# Shaping a nanobody against a bacterial DUF4926 protein

Let's begin with the surface our binder covers. It belongs to a bacterial DUF4926 domain-containing protein, and it is made of β-strands and neighbouring loops, with a mixture of hydrophobic, polar and charged side chains. Whenever I describe a structure or a change in binding, I mean something computed rather than measured.

Here is the target: MELPCDVLLHNSLIGLKGTAGTLVRINEAGYYEVDLTFGDKTHRVMLPIADTVVIEREPQPAGIEADFEIER

And here is the nanobody we start from: QLQLVESGGGLVQAGGSLRLSCTASGRTFAMGWFRQGPGKEREFVASIIWADGSAYYADSVKGRFTISRDNAKNTLYLQMNSLKSEDTAVYYCAKAPLVIVDDPEDLLKAVDVWGKGTRVTVSS

Co-folded model of the target and the binder:
Amino acid sequence: MELPCDVLLHNSLIGLKGTAGTLVRINEAGYYEVDLTFGDKTHRVMLPIADTVVIEREPQPAGIEADFEIER
Amino acid sequence: QLQLVESGGGLVQAGGSLRLSCTASGRTFAMGWFRQGPGKEREFVASIIWADGSAYYADSVKGRFTISRDNAKNTLYLQMNSLKSEDTAVYYCAKAPLVIVDDPEDLLKAVDVWGKGTRVTVSS
């Protein structure tokens, strides 16, 4: 995985379900460092590796869009 | 079951010091202190990443307040020095599953567990 890269994030503790972001760094103290957008603002956040699933997203022309809304 | 229990609040004269404590039950990742003064919105004071002790402070308390933790006791501390009347507030311990490093005041939106609060009154 080459960084930075576009990713999809899952973390049920904070409601991230296939949420798009940019993985910037994997911190050796056990964090992912990610740029996430909340509303119209992008934040640099740290997420615990143990509770976060990261799926690398390749920059391909998209024919199918994932639903990023919360589902119950 | 995660619970947050604060202690250490009280009445203190301006220029004085006070140490707040917050004991967590269960696993923690990021914790912090918020405060709410009379007629004001709840505001960020300080936060800490539990694993490495990295700390973030509101500009209004930098140099006067120190956040720290004791892993063995699962306890968060806030050392408040050089207290001013504007520091009068109810102080809340808080836990969050993430840390926002470029805008720590937005951590408020990520808090998932709040303590009941401990009152601090700074008299002049």
């Amino acid at each position: 995985m080459e960084l930075p890269c576009d990713v999809l994030l899952h973390n049920s503790l904070i409601g991230l379900k296939g949420t798009a972001g940019t993985l910037v760094r994997i911190n050796e103290a056990g964090y992912y460092e990610v740029d996430l957008t909340f509303g119209d603002k992008t934040h640099r956040v740290m997420l615990p590796i143990a509770d976060t699933v990261v799926i690398e997203r390749e920059p391909q022309p998209a024919g199918i869009e994932a639903d990023f809304e919360i589902e119950r | 079951q995660l619970q947050l229990v604060e202690s250490g609040g009280g009445l203190v004269q301006a220029g004085g010091s006070l140490r707040l404590s917050c004991t967590a039950s269960g696993r923690t990742f990021a914790m912090g202190w918020f405060r709410q003064g009379p007629g004001k919105e709840r505001e960020f004071v300080a936060s800490i990443i539990w694993a490495d002790g990295s700390a973030y402070y509101a500009d209004s308390v930098k140099g006067r307040f120190t956040i720290s933790r004791d892993n063995a006791k699962n306890t968060l501390y806030l050392q408040m020095n050089s207290l001013k009347s504007e520091d009068t507030a109810v102080y809340y311990c808080a836990k969050a599953p993430l840390v926002i490093v470029d805008d720590p005041e937005d951590l408020l939106k990520a808090v998932d567990v709040w303590g009941k609060g401990t009152r601090v009154t700074v008299s002049s």

Residues are numbered sequentially along each chain, not by an antibody scheme. Each design is made from the best one so far, which I call the parent. The starting nanobody cannot be placed on the target with any confidence.

1. If we test P97G, it should come out behind the parent in predicted binding. This mutation trades a rigid proline for a flexible glycine early in CDR3, the binder's third binding loop. Neither version docks reliably, so I can only suggest that a looser loop is unhelpful. We keep Pro97.

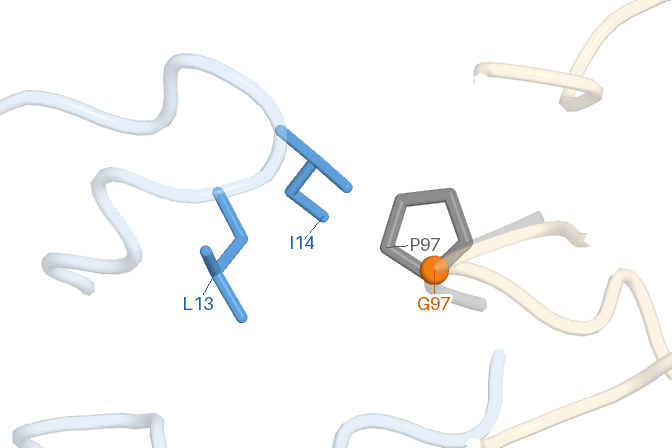
P97G, with the old residue in gray, the new one in orange, and target Leu13 and Ile14 in blue. Here and below, any dashes link polar atoms that lie close in one sampled model; the text follows the consensus of the predictions, so the two can differ.

2. Relative to the parent, L98Y is predicted to bind about the same. One step further along CDR3, a branched aliphatic side chain becomes an aromatic ring with a hydroxyl. With the placement uncertain in both cases, the tie says little about fit, and Leu98 stays.

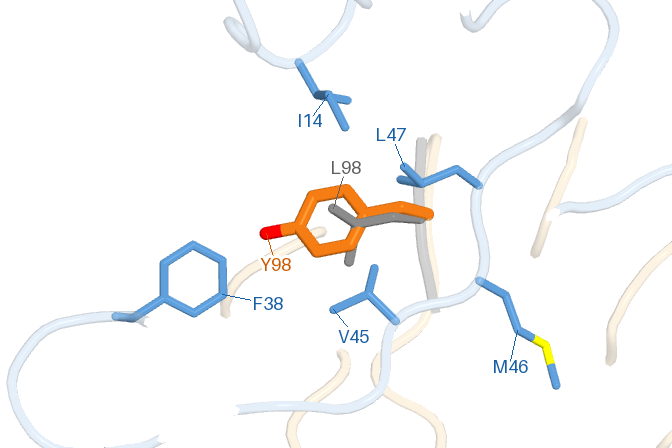
L98Y with target Ile14, Phe38, Val45, Met46 and Leu47.

3. We assess F29I, and the modelled binder underperforms the parent. In the first binding loop, CDR1, isoleucine keeps the position hydrophobic but gives up the flat ring. Shape may matter here, though we have no trustworthy contacts to show it. Phe29 stays.

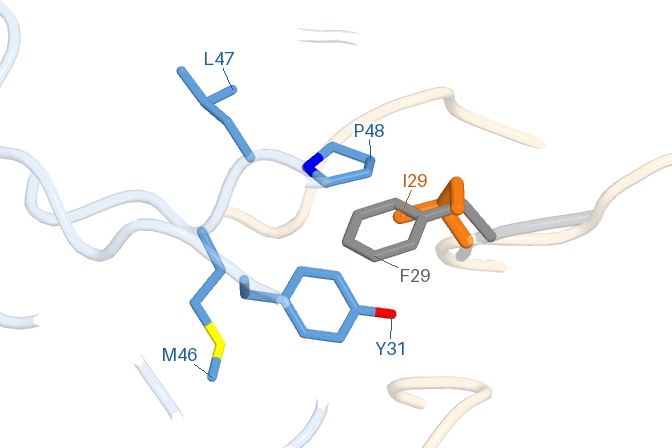
F29I with target Tyr31, Met46, Leu47 and Pro48.

4. Put D102E to the test, and we expect it to trail the parent. Glutamate holds the same negative charge one methylene further from the CDR3 backbone. Neither design settles on the target, so contacts cannot explain the loss. We keep Asp102.

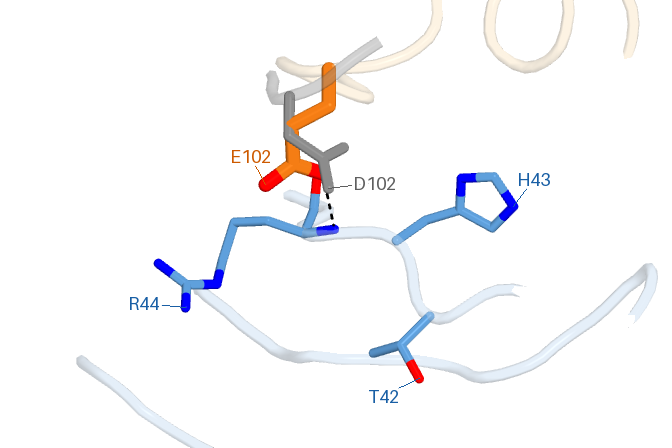
D102E beside target Thr42, His43 and Arg44.

5. Compared with the parent, F29T is predicted to bind worse, and we set it aside. Threonine makes this CDR1 position smaller and more polar. The docking remains uncertain, but two β-branched replacements have now lost, which suggests that the ring is useful.

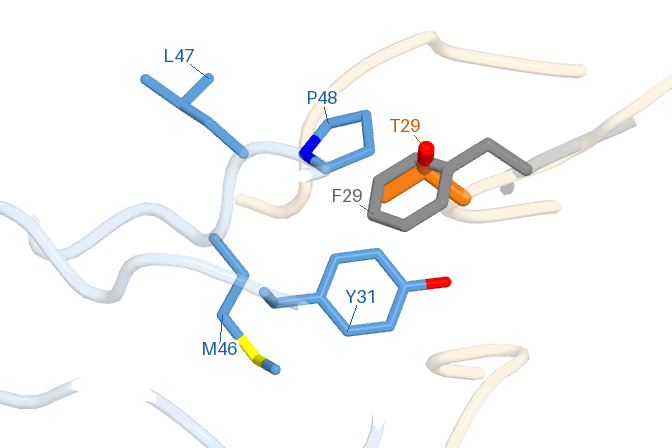
F29T with target Tyr31, Met46, Leu47 and Pro48.

6. When we assess I100R, the prediction falls short of the parent. A hydrophobic CDR3 residue becomes long and positively charged. Losing nonpolar surface could be the cost, but there is no dependable complex on either side to check that against. Ile100 stays.

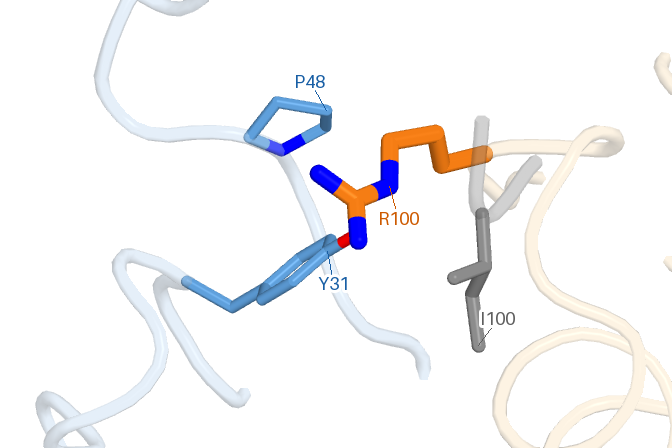
I100R, with the old binder laid onto the new pose, near target Tyr31 and Pro48.

7. If we try V99P, it is expected to finish behind the parent. Proline removes a backbone NH and restricts how CDR3 can bend. Either could matter, and with both placements unresolved we cannot tell which. Our parent is still the starting nanobody.

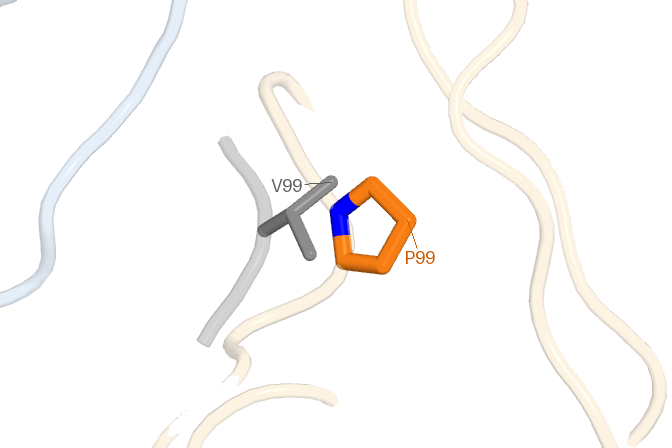
V99P, with the old binder laid onto the new pose and no target residue close enough to draw.

8. Relative to the parent, D103F is predicted to bind better. Replacing a charged CDR3 residue with an aromatic one gives us a complex definite enough to read. Yet Phe103 makes no consistent contact with the target in this model, so direct contacts do not explain the gain. Perhaps the mutation changes the loop's preferred shape. We carry D103F forward.

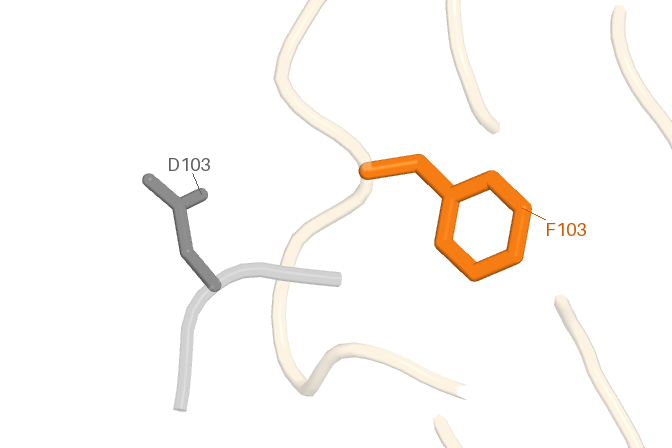
D103F, with the old binder laid onto the new pose and no target residue within drawing range.

9. We assess V99P on this new parent, and the modelled binder underperforms it by a wide margin. Now we can see what binder Val99 does: it rests against target Met46, and their backbones share a hydrogen bond. With proline, the reliable docking disappears. My inference is that a residue with no NH and a constrained backbone cannot pair properly with this target strand. We keep valine.

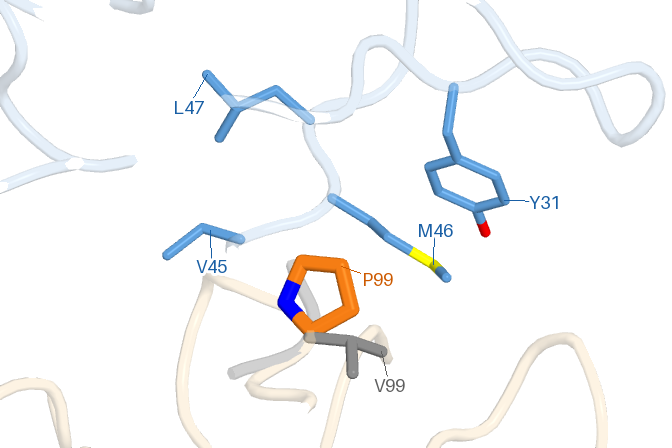
V99P with target Tyr31, Val45, Met46 and Leu47.

10. If L98F is tested, the prediction is that it lands far behind the parent. Binder Leu98 nestles among target Ile14, Val45 and Leu47, an aliphatic patch well matched to leucine. The phenylalanine version has no clear placement at all, possibly because a broad, rigid ring is harder to seat there. Leu98 stays.

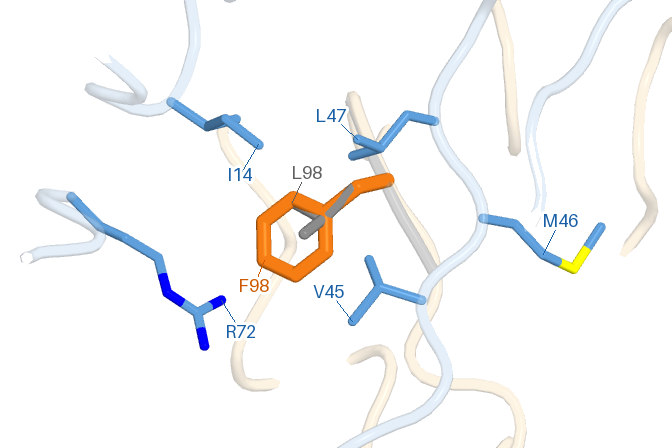
L98F with target Ile14, Val45, Met46, Leu47 and Arg72.

11. Against the parent, A51S is computed to bind better. In the second binding loop, CDR2, Ala51 touches target Ala29. Serine preserves that contact and adds a hydrogen bond to the backbone of the same loop residue. This probably explains the gain, since a hydroxyl finds a polar partner with very little added bulk. The parent now carries D103F+A51S.

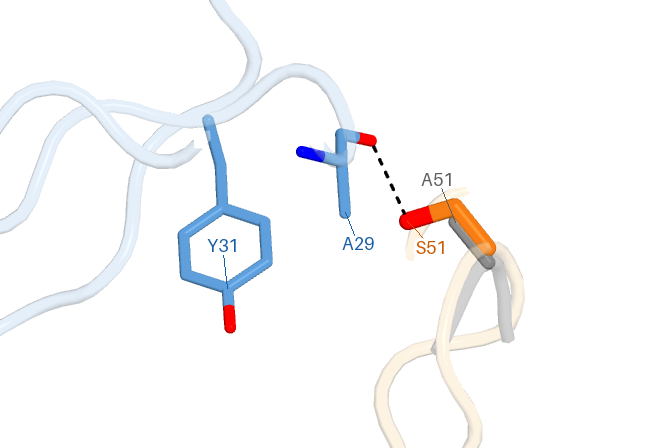
A51S beside target Ala29 and Tyr31.

12. We assess P97R, and predicted binding drops far below the parent's. Binder Pro97 lies against target Ile14, and arginine reaches both Ile14 and Leu13. Further along, binder Ile100 gains a contact with target Val45, and binder Asp102 swaps its packing against target His43 for a hydrogen bond. But Asp102 also loses its hold on target Arg44, both the packing and a hydrogen bond to the backbone. Since glycine lost here too, I suspect proline sets the course of the loop. We keep it.

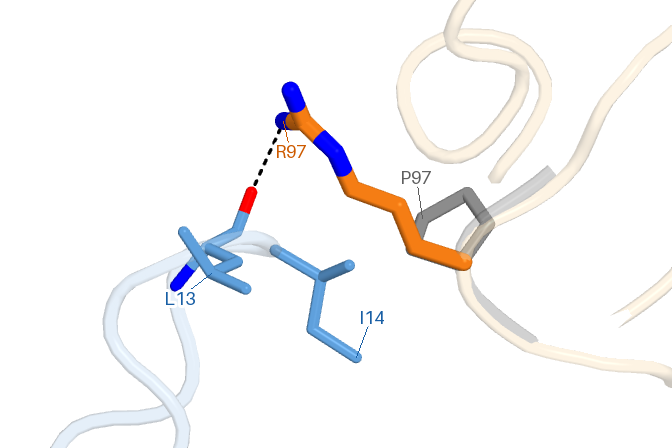
P97R beside target Leu13 and Ile14.

13. Test A96L, and it should come out ahead of the parent in predicted binding. At the base of CDR3, neither alanine nor leucine consistently touches the target, and binder Asp106 actually loses a hydrogen bond to target His43. The contacts therefore do not account for the improvement, although a larger side chain might brace the loop from within. Our parent becomes D103F+A51S+A96L.

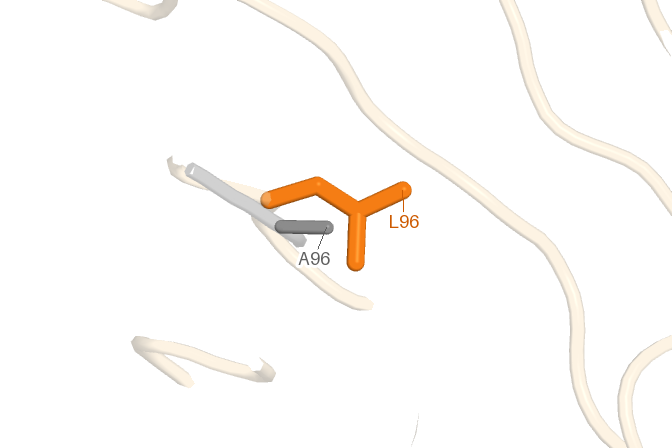
A96L, with no target residue near enough to draw.

14. Relative to this parent, L98F is predicted to bind worse. This time the complex holds, and the ring meets the same target residues as leucine: Ile14, Val45 and Leu47. Meanwhile, binder Ser51 no longer packs against target Ala29. The ring gains no new partner and may nudge the binder out of position. Tyrosine's earlier tie came when there was no settled fit to disturb. We stay with leucine.

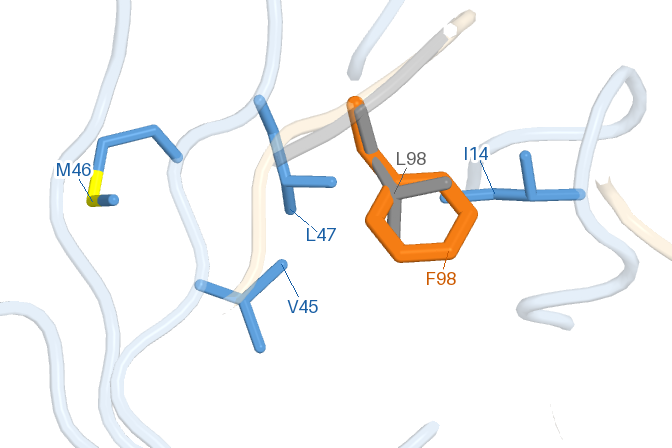
L98F with target Ile14, Val45, Met46 and Leu47.

15. We assess L107N, and the modelled binder performs like the parent. This position, later in CDR3, has no lasting target contact with either side chain. Its neighbour Asp106 gains a salt bridge to target Lys41, plus a hydrogen bond and packing with target His43, while binder Leu98 loses touch with target Ile14. Those changes may cancel, and the mutation is not carried forward.

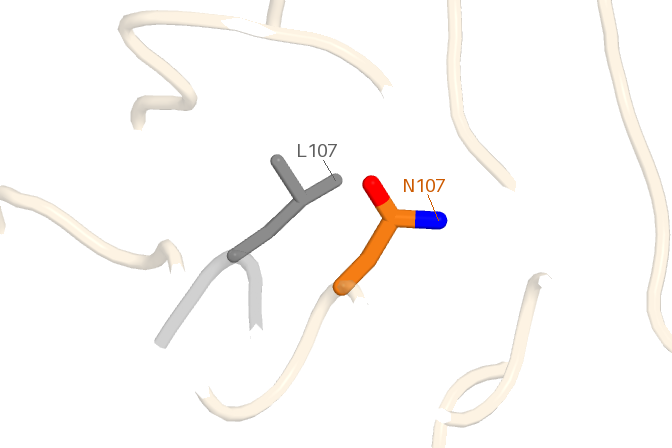
L107N, with no target residue close enough to show.

16. If we test F29E, we expect it to fall far behind the parent. Binder Phe29 sits against target Tyr31, Met46, Leu47 and Pro48, a largely nonpolar surface. With glutamate, the binder can no longer be placed reliably. Burying a charge there is probably costly, and the losses with isoleucine and threonine suggest that the broad ring itself matters. Phe29 stays.

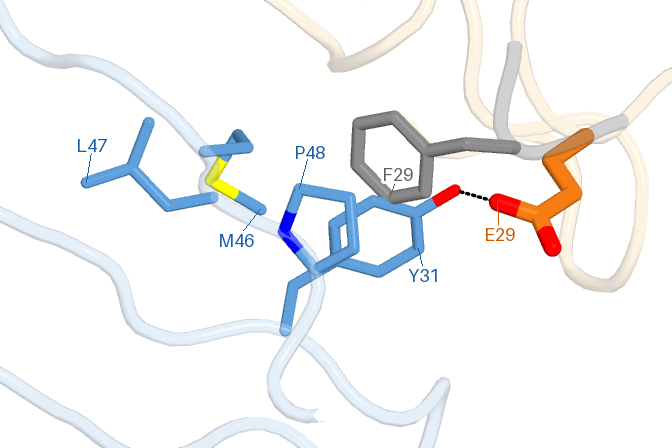
F29E with target Tyr31, Met46, Leu47 and Pro48.

17. Compared with the parent, A55T is predicted to bind worse. At the far end of CDR2, neither residue keeps contact with the target, so the contacts offer no explanation. The branched side chain might disturb its neighbours within the binder, but that is a guess. We keep Ala55.

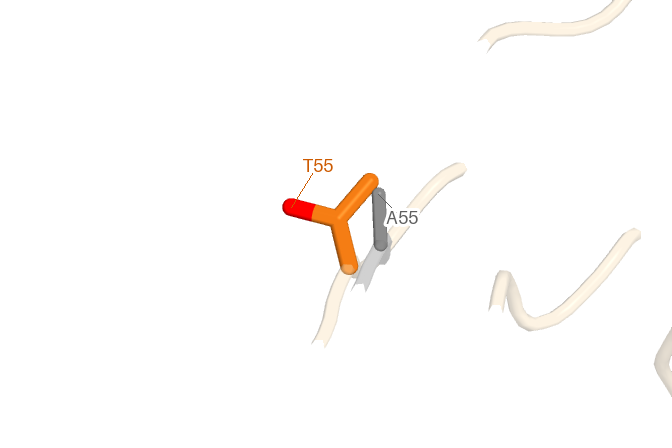
A55T, with no target residue within drawing range.

That leaves A51S+A96L+D103F as our best design. It is predicted to bind far better than the starting nanobody, with moderate confidence in the modelled interface.

Here is its sequence: QLQLVESGGGLVQAGGSLRLSCTASGRTFAMGWFRQGPGKEREFVASIIWSDGSAYYADSVKGRFTISRDNAKNTLYLQMNSLKSEDTAVYYCAKLPLVIVDFPEDLLKAVDVWGKGTRVTVSS

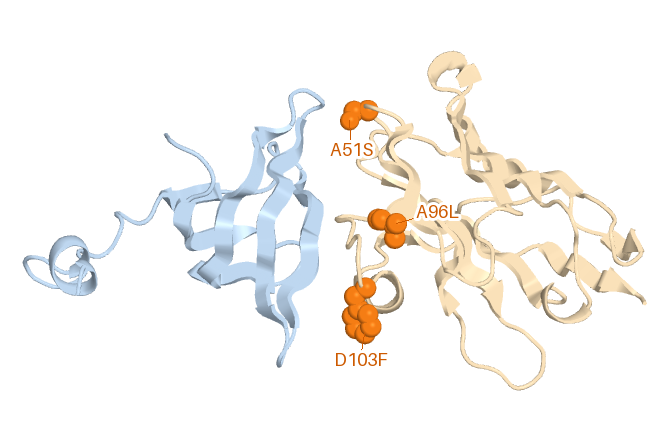
The whole final complex, with the target in pale blue, the binder in pale orange and the side chains that differ from the start as orange spheres.

So what does this target want from a binder? The predictions favor a CDR3 that runs along its strand, backbone to backbone, with binder Val99 hydrogen bonded to target Met46 and binder Val101 to target Arg44. Aliphatic side chains fill in around that pairing: binder Leu98 against target Ile14, Val45 and Leu47, and binder Ile100 against target His43 and Val45. At one end, the binder does best with rigid Pro97 on target Ile14. At the other, short Asp102 hydrogen bonds to the backbone of target Arg44.

Beside the strand, the predictions favor an aromatic ring at binder position 29, covering target Tyr31, Met46, Leu47 and Pro48. Binder Ile49 and Tyr56 add to the cover on Met46. Small polar residues suit the edge of this patch, where binder Ser51 hydrogen bonds to the backbone of target Ala29, and binder Asp52 to target Tyr31. Larger hydrophobic residues are favored at binder positions 96 and 103, perhaps indirectly, although Phe103 does touch target His43 in the final model.

As for what to avoid, the predictions argue most strongly against a negative charge at binder position 29, arginine at 97, phenylalanine at 98 and proline at 99. They favor keeping the backbone pairing and the hydrophobic fit intact, even over a mutation that touches more of the target.